The target is a DUF4440 domain-containing protein from Actinomycetes, and this sequence may be just one domain of it: MTYPDTEQNADRETTDERLVRHLVAEMYATVSGPAGPRDWARDREVLHPDCRLMRVRRTESGPPQVEVLTLDGFIEAVTPLLDSTDLYEIETSSEVRLFGAVGHVWSTYDGKSSPDDAEPNFRGVNSIQVARDPDGRWWIRSMLWDNEYT

The starting binder is a helical minibinder of 91 residues: MKTEEERKAELLRAIIEELGDDLDEAVARALDRYKPGMSVQMLRALLRFVKYMRRKGEKVTADSIEFFTNFFGVPSIEIVEERERRRRRRQ

Backbone model:
């Protein structure tokens, strides 16, 4: 049994778009929850081992800087925060652009103490690079984010 | 029956005590810059964070405090004061 080829490229792009959106959803789900340890194995399923996690950081003086972390560095840095604080990062919009094995997601999110809160504690933007490996698997390769104070 | 201000003061005192030898000039400035923007819940989270770091033998630095505040979107005192000035002028 064979399918017509008329929609195959459109179906592939739609399928890849869904896979990429799932990677990002898993990433937000991993950091979200009540105060306590996170299941970081979930992140290792969607963030490539060589990924770079980059945050905009502001200090008392000087211009904003970008801090670059490995996944293990990020986990180490945020574990004390997440062990001590309820946090729900909820994606509010996403724009996915794919070309071949390259992709980008412009993802916006709210940060809340409870998923039921009407107003977030903060909002942010996550600029995400994704790539498809030779085995066909999509990975998050980098994330660069900044938070907007509310 | 404690007021919100009394709870915040108690938590800040506990944070300072827990910091111990890690409380240097840079950490003190970071705390002063961000503590006005913190709720009671966020001050509790900061206290837990400091305790966790100290239990693990990790030094709490100004960078640690700023990572915490930036990660959770806590406004600096400058932002808190600017928001208050704007709100009052619009009234």
């Amino acid at each position: 049994m064979t399918y017509p080829d008329t929609e195959q490229n459109a179906d592939r792009e739609t399928t890849d778009e869904r896979l990429v959106r799932h990677l990002v959803a898993e990433m937000y789900a991993t950091v979200s929850g009540p105060a306590g340890p996170r299941d970081w194995a979930r992140d290792r399923e969607v963030l490539h081992p060589d990924c770079r996690l980059m945050r905009v950081r502001r200090t008392e003086s000087g211009p904003p800087q970008v801090e670059v972390l490995t996944l293990d560095g990020f986990i180490e840095a945020v574990t004390p925060l997440l062990d001590s604080t309820d946090l729900y990062e909820i994606e509010t919009s996403s724009e996915v652009r794919l070309f071949g094995a390259v992709g980008h997601v412009w993802s916006t999110y709210d940060g809340k103490s409870s998923p039921d809160d009407a107003e977030p504690n903060f909002r942010g933007v996550n600029s995400i690079q994704v790539a498809r490996d030779p085995d066909g698997r999509w990975w998050i390769r980098s994330m660069l984010w900044d938070n907007e104070y509310t | 029956m404690k007021t919100e201000e009394e709870r915040k003061a108690e938590l800040l005192r506990a944070i300072i005590e827990e910091l111990g030898d890690d409380l240097d000039e840079a950490v003190a400035r970071a705390l002063d810059r961000y503590k006005p923007g913190m709720s009671v819940q966020m001050l509790r989270a900061l206290l837990r964070f400091v305790k966790y770091m100290r239990r693990k033998g990790e030094k709490v630095t100004a960078d640690s405090i700023e990572f915490f505040t930036n990660f959770f979107g806590v406004p600096s005192i400058e932002i808190v004061e600017e928001r208050e000035r704007r709100r009052r002028r619009r009234q």

The site centres on a target helix with a nonpolar face, made of Ala77, Val78, Pro80 and Leu81, which leads into a loop holding Thr85 and Leu87. Nearby are a charged stretch, with Arg55, Arg57, Arg58 and Glu60, and a strand carrying Asn147 and Tyr149. The binder meets this surface mainly through its third and fourth helices.

Every structure and outcome here is computed rather than measured, so experiments could tell a different story. Each step makes one or more replacements in the running best and is judged against it.

Will p.Phe72Met let the binder engage the target more strongly? No, the prediction is about as strongly. Phe72, on the binder's fourth helix, rests against target Leu81 and Thr85, and methionine reaches both, although binder Phe71 loses its backbone hydrogen bond to target Asn147. A flexible nonpolar chain seems an adequate substitute in this setting, but the starting design stays.

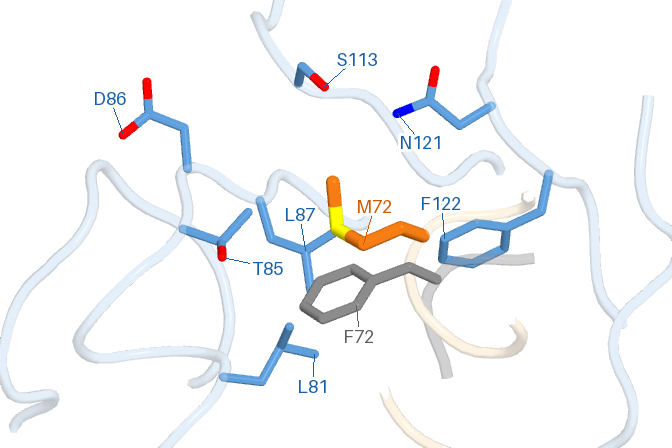
Close-up of p.Phe72Met, with the old side chain in gray, the new one in orange, and target residues including Leu81 and Thr85 in blue. Dashes in these pictures mark polar contacts in a single prediction; some don't hold up in repeat predictions, and the text doesn't count them.

Does p.Phe68Lys raise, lower or preserve predicted binding? It lowers it sharply. Phe68, also on the fourth helix, lies against target Leu81, and with lysine the binder cannot be placed reliably. A likely reason is the cost of pressing a charge, which prefers water, onto a hydrocarbon surface. Phe68 is retained.

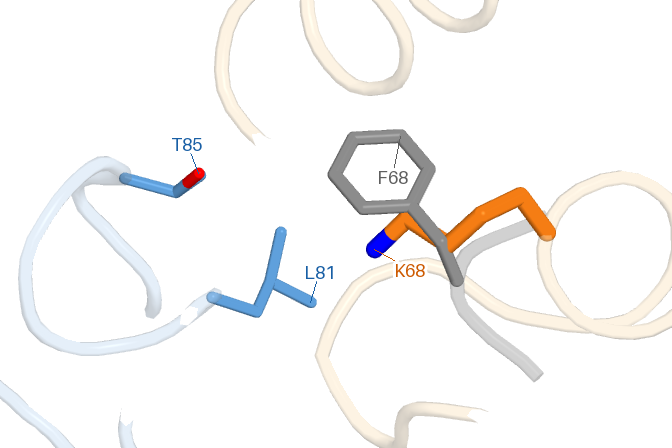
The p.Phe68Lys replacement beside target Leu81 and Thr85.

Is the p.Arg83Val variant predicted to bind more strongly? No, it appears comparable. Arg83, on the binder's fifth helix, touches target Tyr149 and Thr150 and hydrogen-bonds to the latter's backbone. The short valine makes no lasting contact, which suggests that these interactions at the target's tail contribute little. The running best is unchanged.

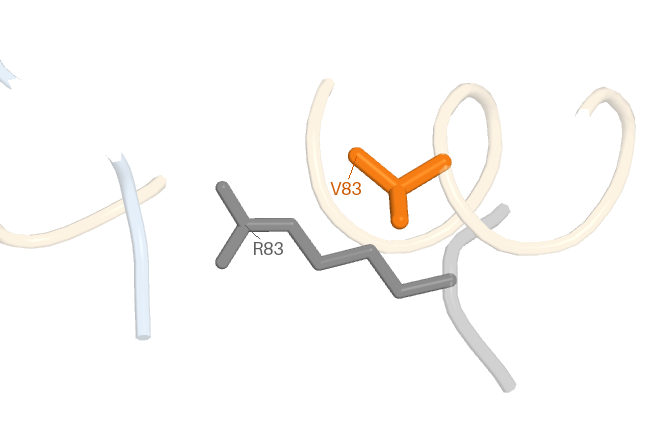
The p.Arg83Val replacement, with the old binder laid onto the new pose and no target residue close enough to draw.

How is binding affected by p.Tyr52Phe together with p.Phe72Trp? Negatively, in the prediction. Tyr52, on the binder's third helix, originally meets target Pro80, while Phe72 meets target Leu81 and Thr85; the variant has no dependable placement. Either the missing hydroxyl or the bulkier ring could be responsible, and neither replacement is kept.

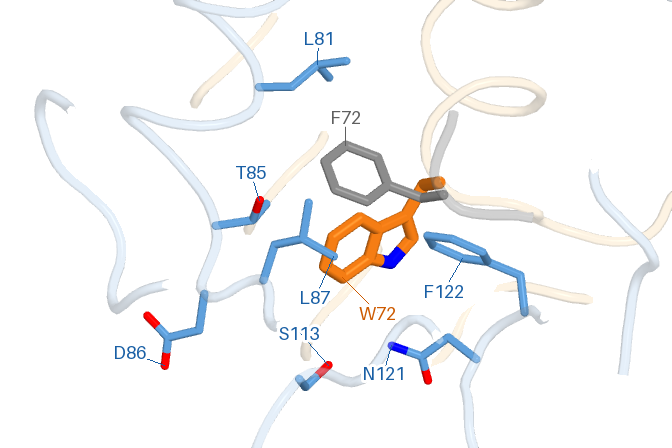
The p.Phe72Trp replacement among target residues including Leu81, Thr85, Leu87 and Phe122.

Is the p.Phe72Ile variant the better binder here? No, it is predicted to be worse. Phenylalanine's contacts with target Leu81 and Thr85 give way to an uncertain binding arrangement. Isoleucine and methionine are both nonpolar, so shape probably separates them: isoleucine branches near the backbone, whereas methionine can extend and bend. Phe72 stays.

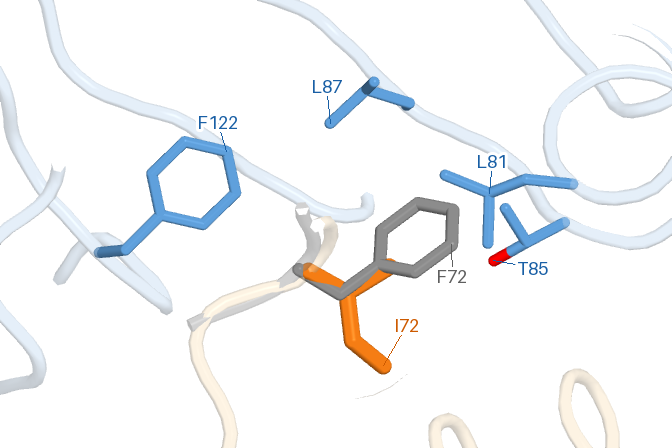
The p.Phe72Ile replacement with target Leu81, Thr85, Leu87 and Phe122.

Will p.Phe71Gln with p.Phe72Met let the binder engage more strongly? No, it is expected to engage far less strongly. Binder Phe71, on the fourth helix, nestles among target Phe74, Val78, Leu81, Leu82 and Leu87, next to Phe72. The variant finds no convincing fit and is dropped. Since p.Phe72Met alone is tolerated, suspicion falls on glutamine, whose polar amide is a poor match for that oily cluster.

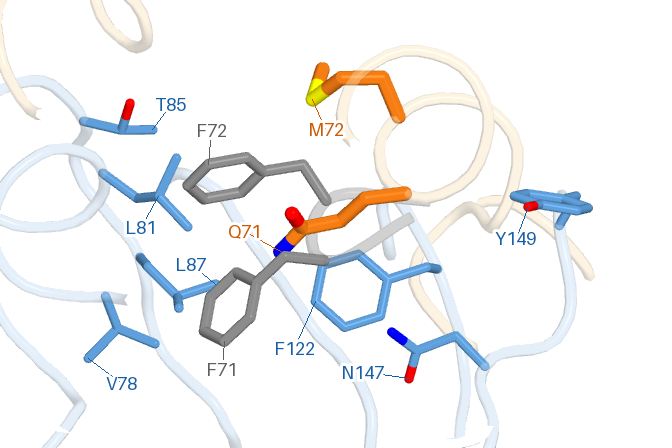
The p.Phe71Gln and p.Phe72Met variant laid onto the earlier design's pose, near target Val78, Leu81, Thr85 and Leu87.

Does p.Gln41Arg raise, lower or preserve predicted binding? It preserves it. Gln41, on the binder's third helix, only grazes target Asp86, while arginine reaches target Ser113 and forms a salt bridge with Asp117. The new pairing may merely repay the cost of shedding water and immobilizing a long side chain. It is not carried forward.

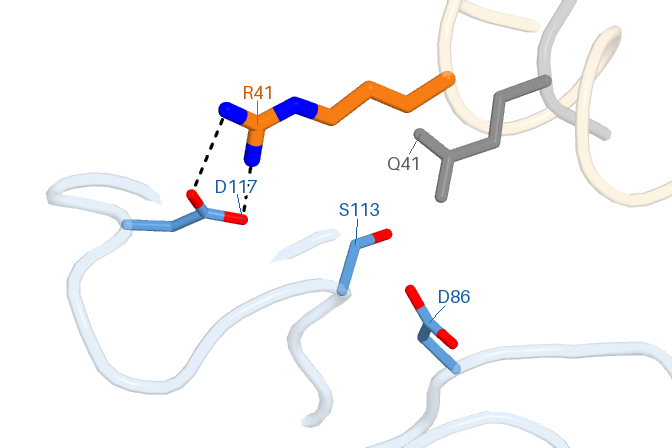
The p.Gln41Arg replacement with target Asp86, Ser113 and Asp117.

Is the p.Ala45Asp variant predicted to bind more strongly? Yes, it appears to. Ala45, on the binder's third helix, hardly reaches target Ser84 and Thr85, whereas aspartate settles against Thr85. Binder Arg48 and Arg33 also gain hydrogen bonds to the backbones of target Ser84 and Glu60, respectively. Aspartate plausibly suits this polar rim and may help orient Arg48, one turn away. This becomes the running best.

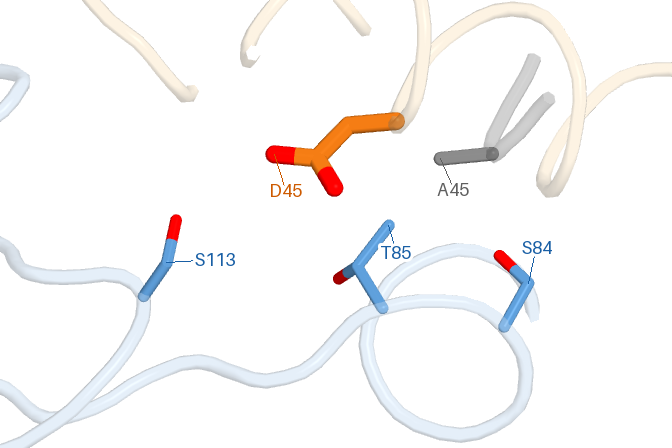
The p.Ala45Asp replacement with target Ser84, Thr85 and Ser113.

How is predicted binding affected by p.Phe71Lys? Very negatively. In the running best, the ring sits against target Val78, Leu81, Leu82 and Leu87; with lysine, no trustworthy arrangement emerges. Even with target Glu89 nearby, a flexible charged chain apparently cannot replace the ring's broad surface. The replacement is discarded.

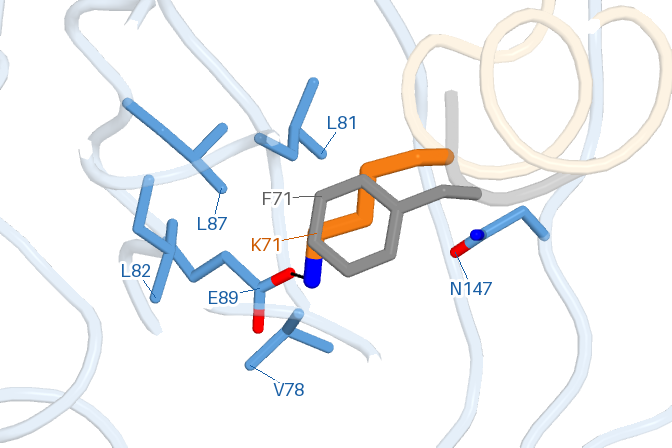
The p.Phe71Lys replacement among target residues including Val78, Leu81, Leu87 and Glu89.

Is the p.Asn70Glu variant the better binder here? No, it is predicted to be comparable. Asn70, on the binder's fourth helix, touches target Arg58 and hydrogen-bonds to its backbone. Glutamate keeps that bond and adds salt bridges to target Arg55 and Arg57, plus a backbone hydrogen bond to Asn147. Meanwhile, binder Arg33 loses its bond to target Glu60. That loss and the cost of dehydrating charges may offset the gains, and Asn70 stays.

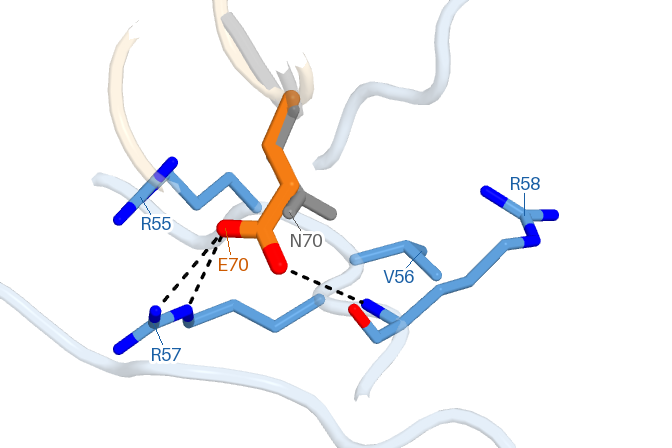
The p.Asn70Glu replacement with target Arg55, Val56, Arg57 and Arg58.

Will p.Phe72His let the binder engage more strongly? No, less strongly, as modelled. Phe72 now leans on target Phe122, while histidine meets Thr85 instead. Binder Asn70 gains a backbone hydrogen bond to target Asn147, and binder Arg33 loses its bond to target Glu60. The smaller, more polar ring probably covers this patch less well, and it is not kept.

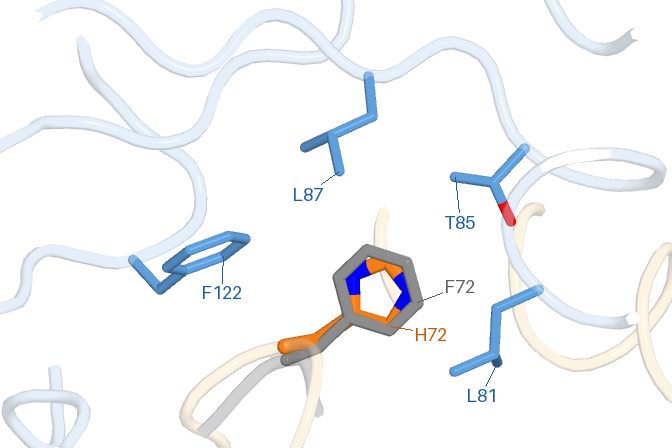
The p.Phe72His replacement with target Leu81, Thr85, Leu87 and Phe122.

Does p.Phe71Tyr with p.Ile79Glu raise, lower or preserve predicted binding? It raises it. Tyrosine keeps the contacts with target Val78, Leu81, Leu87 and Asn147, gives up Leu82, and adds a hydrogen bond to Glu89. On the binder's fifth helix, Ile79 has no steady partner at this stage, but glutamate forms a salt bridge with target Arg58. Binder Met42 and Phe72 also pick up target Tyr149 and Leu81, respectively. Both replacements make chemical sense, and their shares cannot be separated. Both enter the running best.

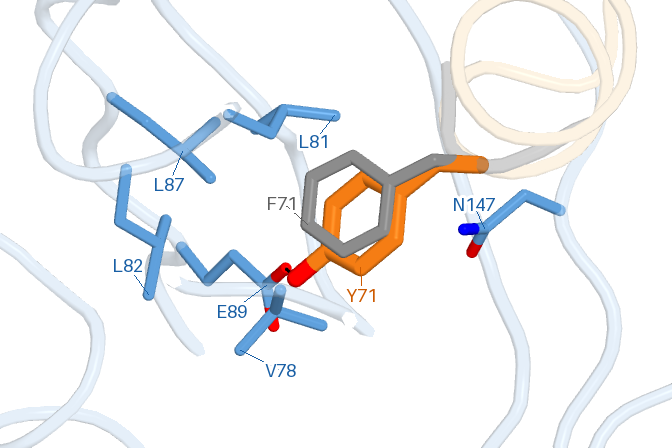
The p.Phe71Tyr replacement among target residues including Val78, Leu81, Leu87 and Glu89.

Is the p.Gly73Trp variant predicted to bind more strongly? No, it appears to bind far more weakly. Gly73, in the loop after the binder's fourth helix, makes a backbone-to-backbone hydrogen bond with target Tyr149. With tryptophan, the binder's position becomes uncertain. Glycine permits close approaches and unusual backbone angles, either of which a large side chain could prevent. Gly73 remains.

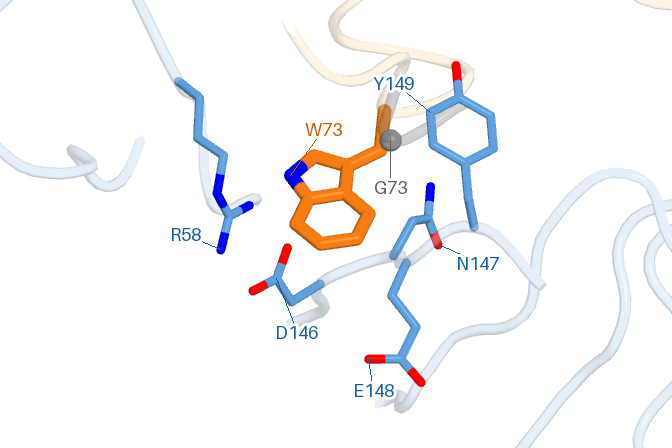
The p.Gly73Trp replacement near target Arg58, Asn147, Glu148 and Tyr149.

How is predicted binding affected by p.Tyr71Val? Negatively, and by a wide margin. Valine retains the contact with target Leu81 and the backbone bond to Asn147, but loses Val78, Leu87 and the hydrogen bond to Glu89. Being nonpolar seems insufficient without the reach of an aromatic ring, so Tyr71 stays.

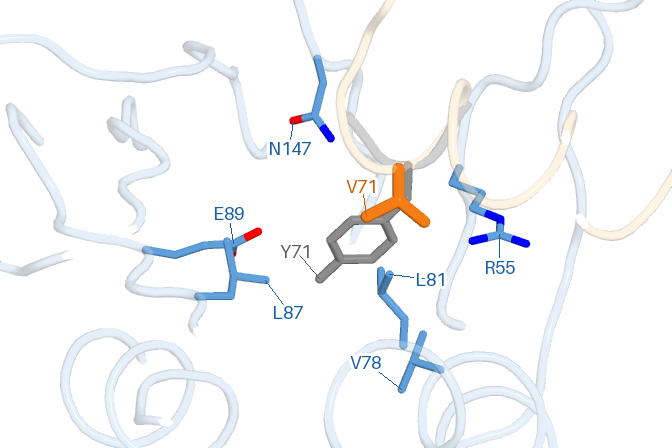
The p.Tyr71Val replacement near target Val78, Leu81, Leu87, Glu89 and Asn147.

Is the p.Tyr34Asp variant the better binder here? No, it is predicted to be worse. Tyr34, on the binder's second helix, just brushes target Arg58, and aspartate holds no steady contact. The salt bridge to target Glu60 passes from binder Arg29 to Arg33, and binder Asn70 gains contact with target Arg57. These shifts do not clearly explain the decline. Tyr34 is retained.

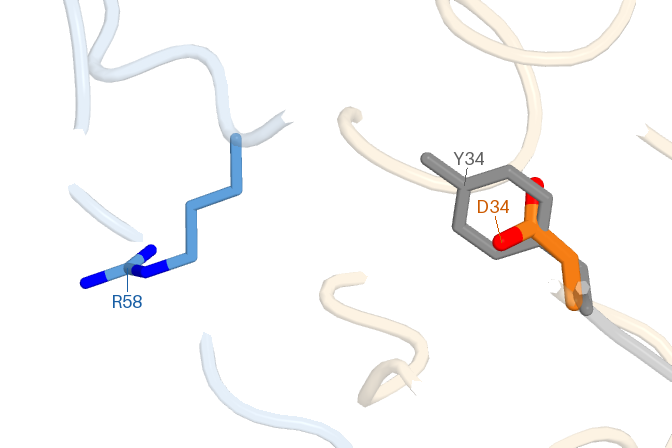
The p.Tyr34Asp replacement beside target Arg58.

Will p.Asn70Gln let the binder engage more strongly? Yes, the prediction is far more strongly. Both amides lie against target Arg58 and hydrogen-bond to its backbone, so the contacts do not account for the gain. Perhaps glutamine's extra methylene allows the same bond with less strain. This becomes the running best.

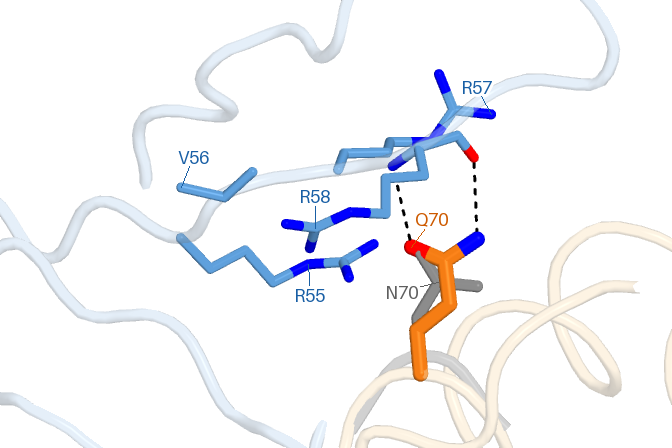
The p.Asn70Gln replacement with target Arg55, Val56, Arg57 and Arg58.

Does p.Phe72Met, made in this running best, raise, lower or preserve predicted binding? It lowers it. Phenylalanine now spans target Leu81, Thr85 and Phe122, whereas methionine meets Leu81 and Leu87. Binder Ser39 and Val74 lose their contacts with target Tyr149, though binder Arg83 gains one, and binder Arg48 loses its bond to target Ser84. A once neutral replacement can evidently become costly as its surroundings change. Phe72 stays.

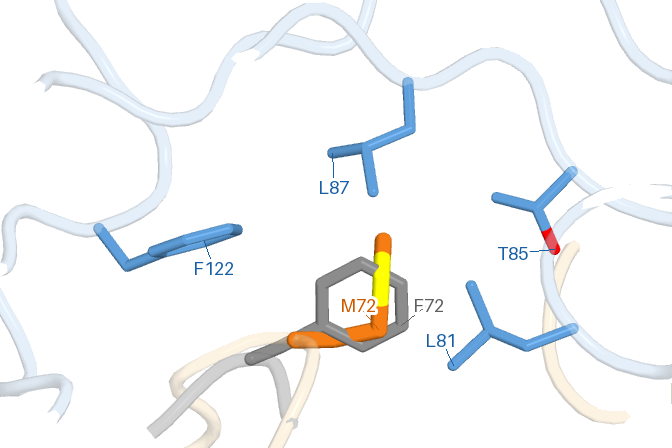
The p.Phe72Met replacement with target Leu81, Thr85, Leu87 and Phe122.

Is the p.Met42Ile variant predicted to bind more strongly? No, it appears to bind more weakly. From the binder's third helix, both side chains touch target Tyr149, so the contacts leave the result unexplained. Unbranched methionine may simply mould better to the ring, and it is retained.

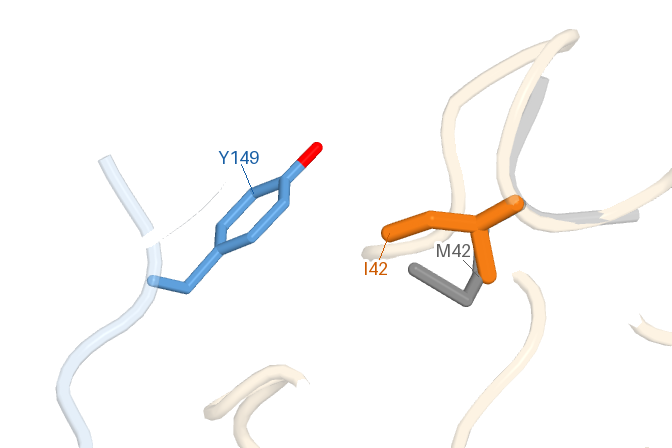
The p.Met42Ile replacement beside target Tyr149.

The overall best carries p.Ala45Asp, p.Asn70Gln, p.Phe71Tyr and p.Ile79Glu, and is predicted to bind far better than the start, with a confidently modelled interface: MKTEEERKAELLRAIIEELGDDLDEAVARALDRYKPGMSVQMLRDLLRFVKYMRRKGEKVTADSIEFFTQYFGVPSIEEVEERERRRRRRQ

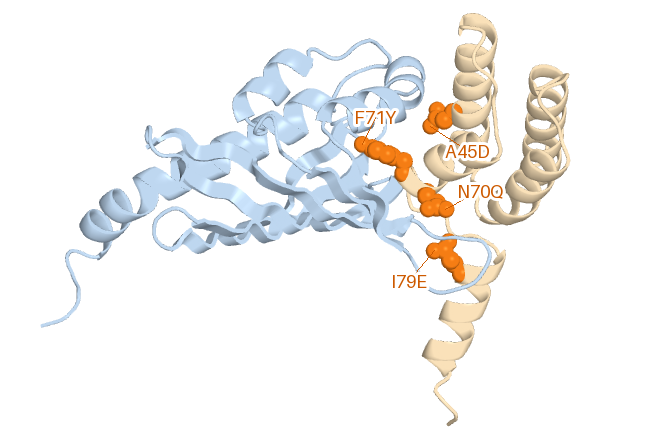
The whole final complex, with the target in pale blue, the binder in pale orange, and side chains that differ from the start as orange spheres.

What, then, does this target want? The predictions favor aromatic cover over its nonpolar helix, supplied by binder Phe49, Tyr52, Phe67, Phe68, Tyr71 and Phe72, although Phe49 and Phe67 are never varied. Binder position 71 calls for an aromatic ring, with tyrosine also reaching target Glu89, and nothing tried at position 72 beats phenylalanine. Against target Tyr149, they favor glycine at binder position 73 and methionine at 42.

Around that core, the predictions favor well-fitted polar residues on the binder: glutamine at 70, aspartate at 45, and possibly glutamate at 79, which is tested only alongside Tyr71. They argue against lysine at 68 or 71, glutamine or valine at 71, bulk at 73, and aspartate in place of Tyr34. Nor is an added salt bridge enough in itself, since those from binder positions 41 and 70 leave predicted binding about where it was.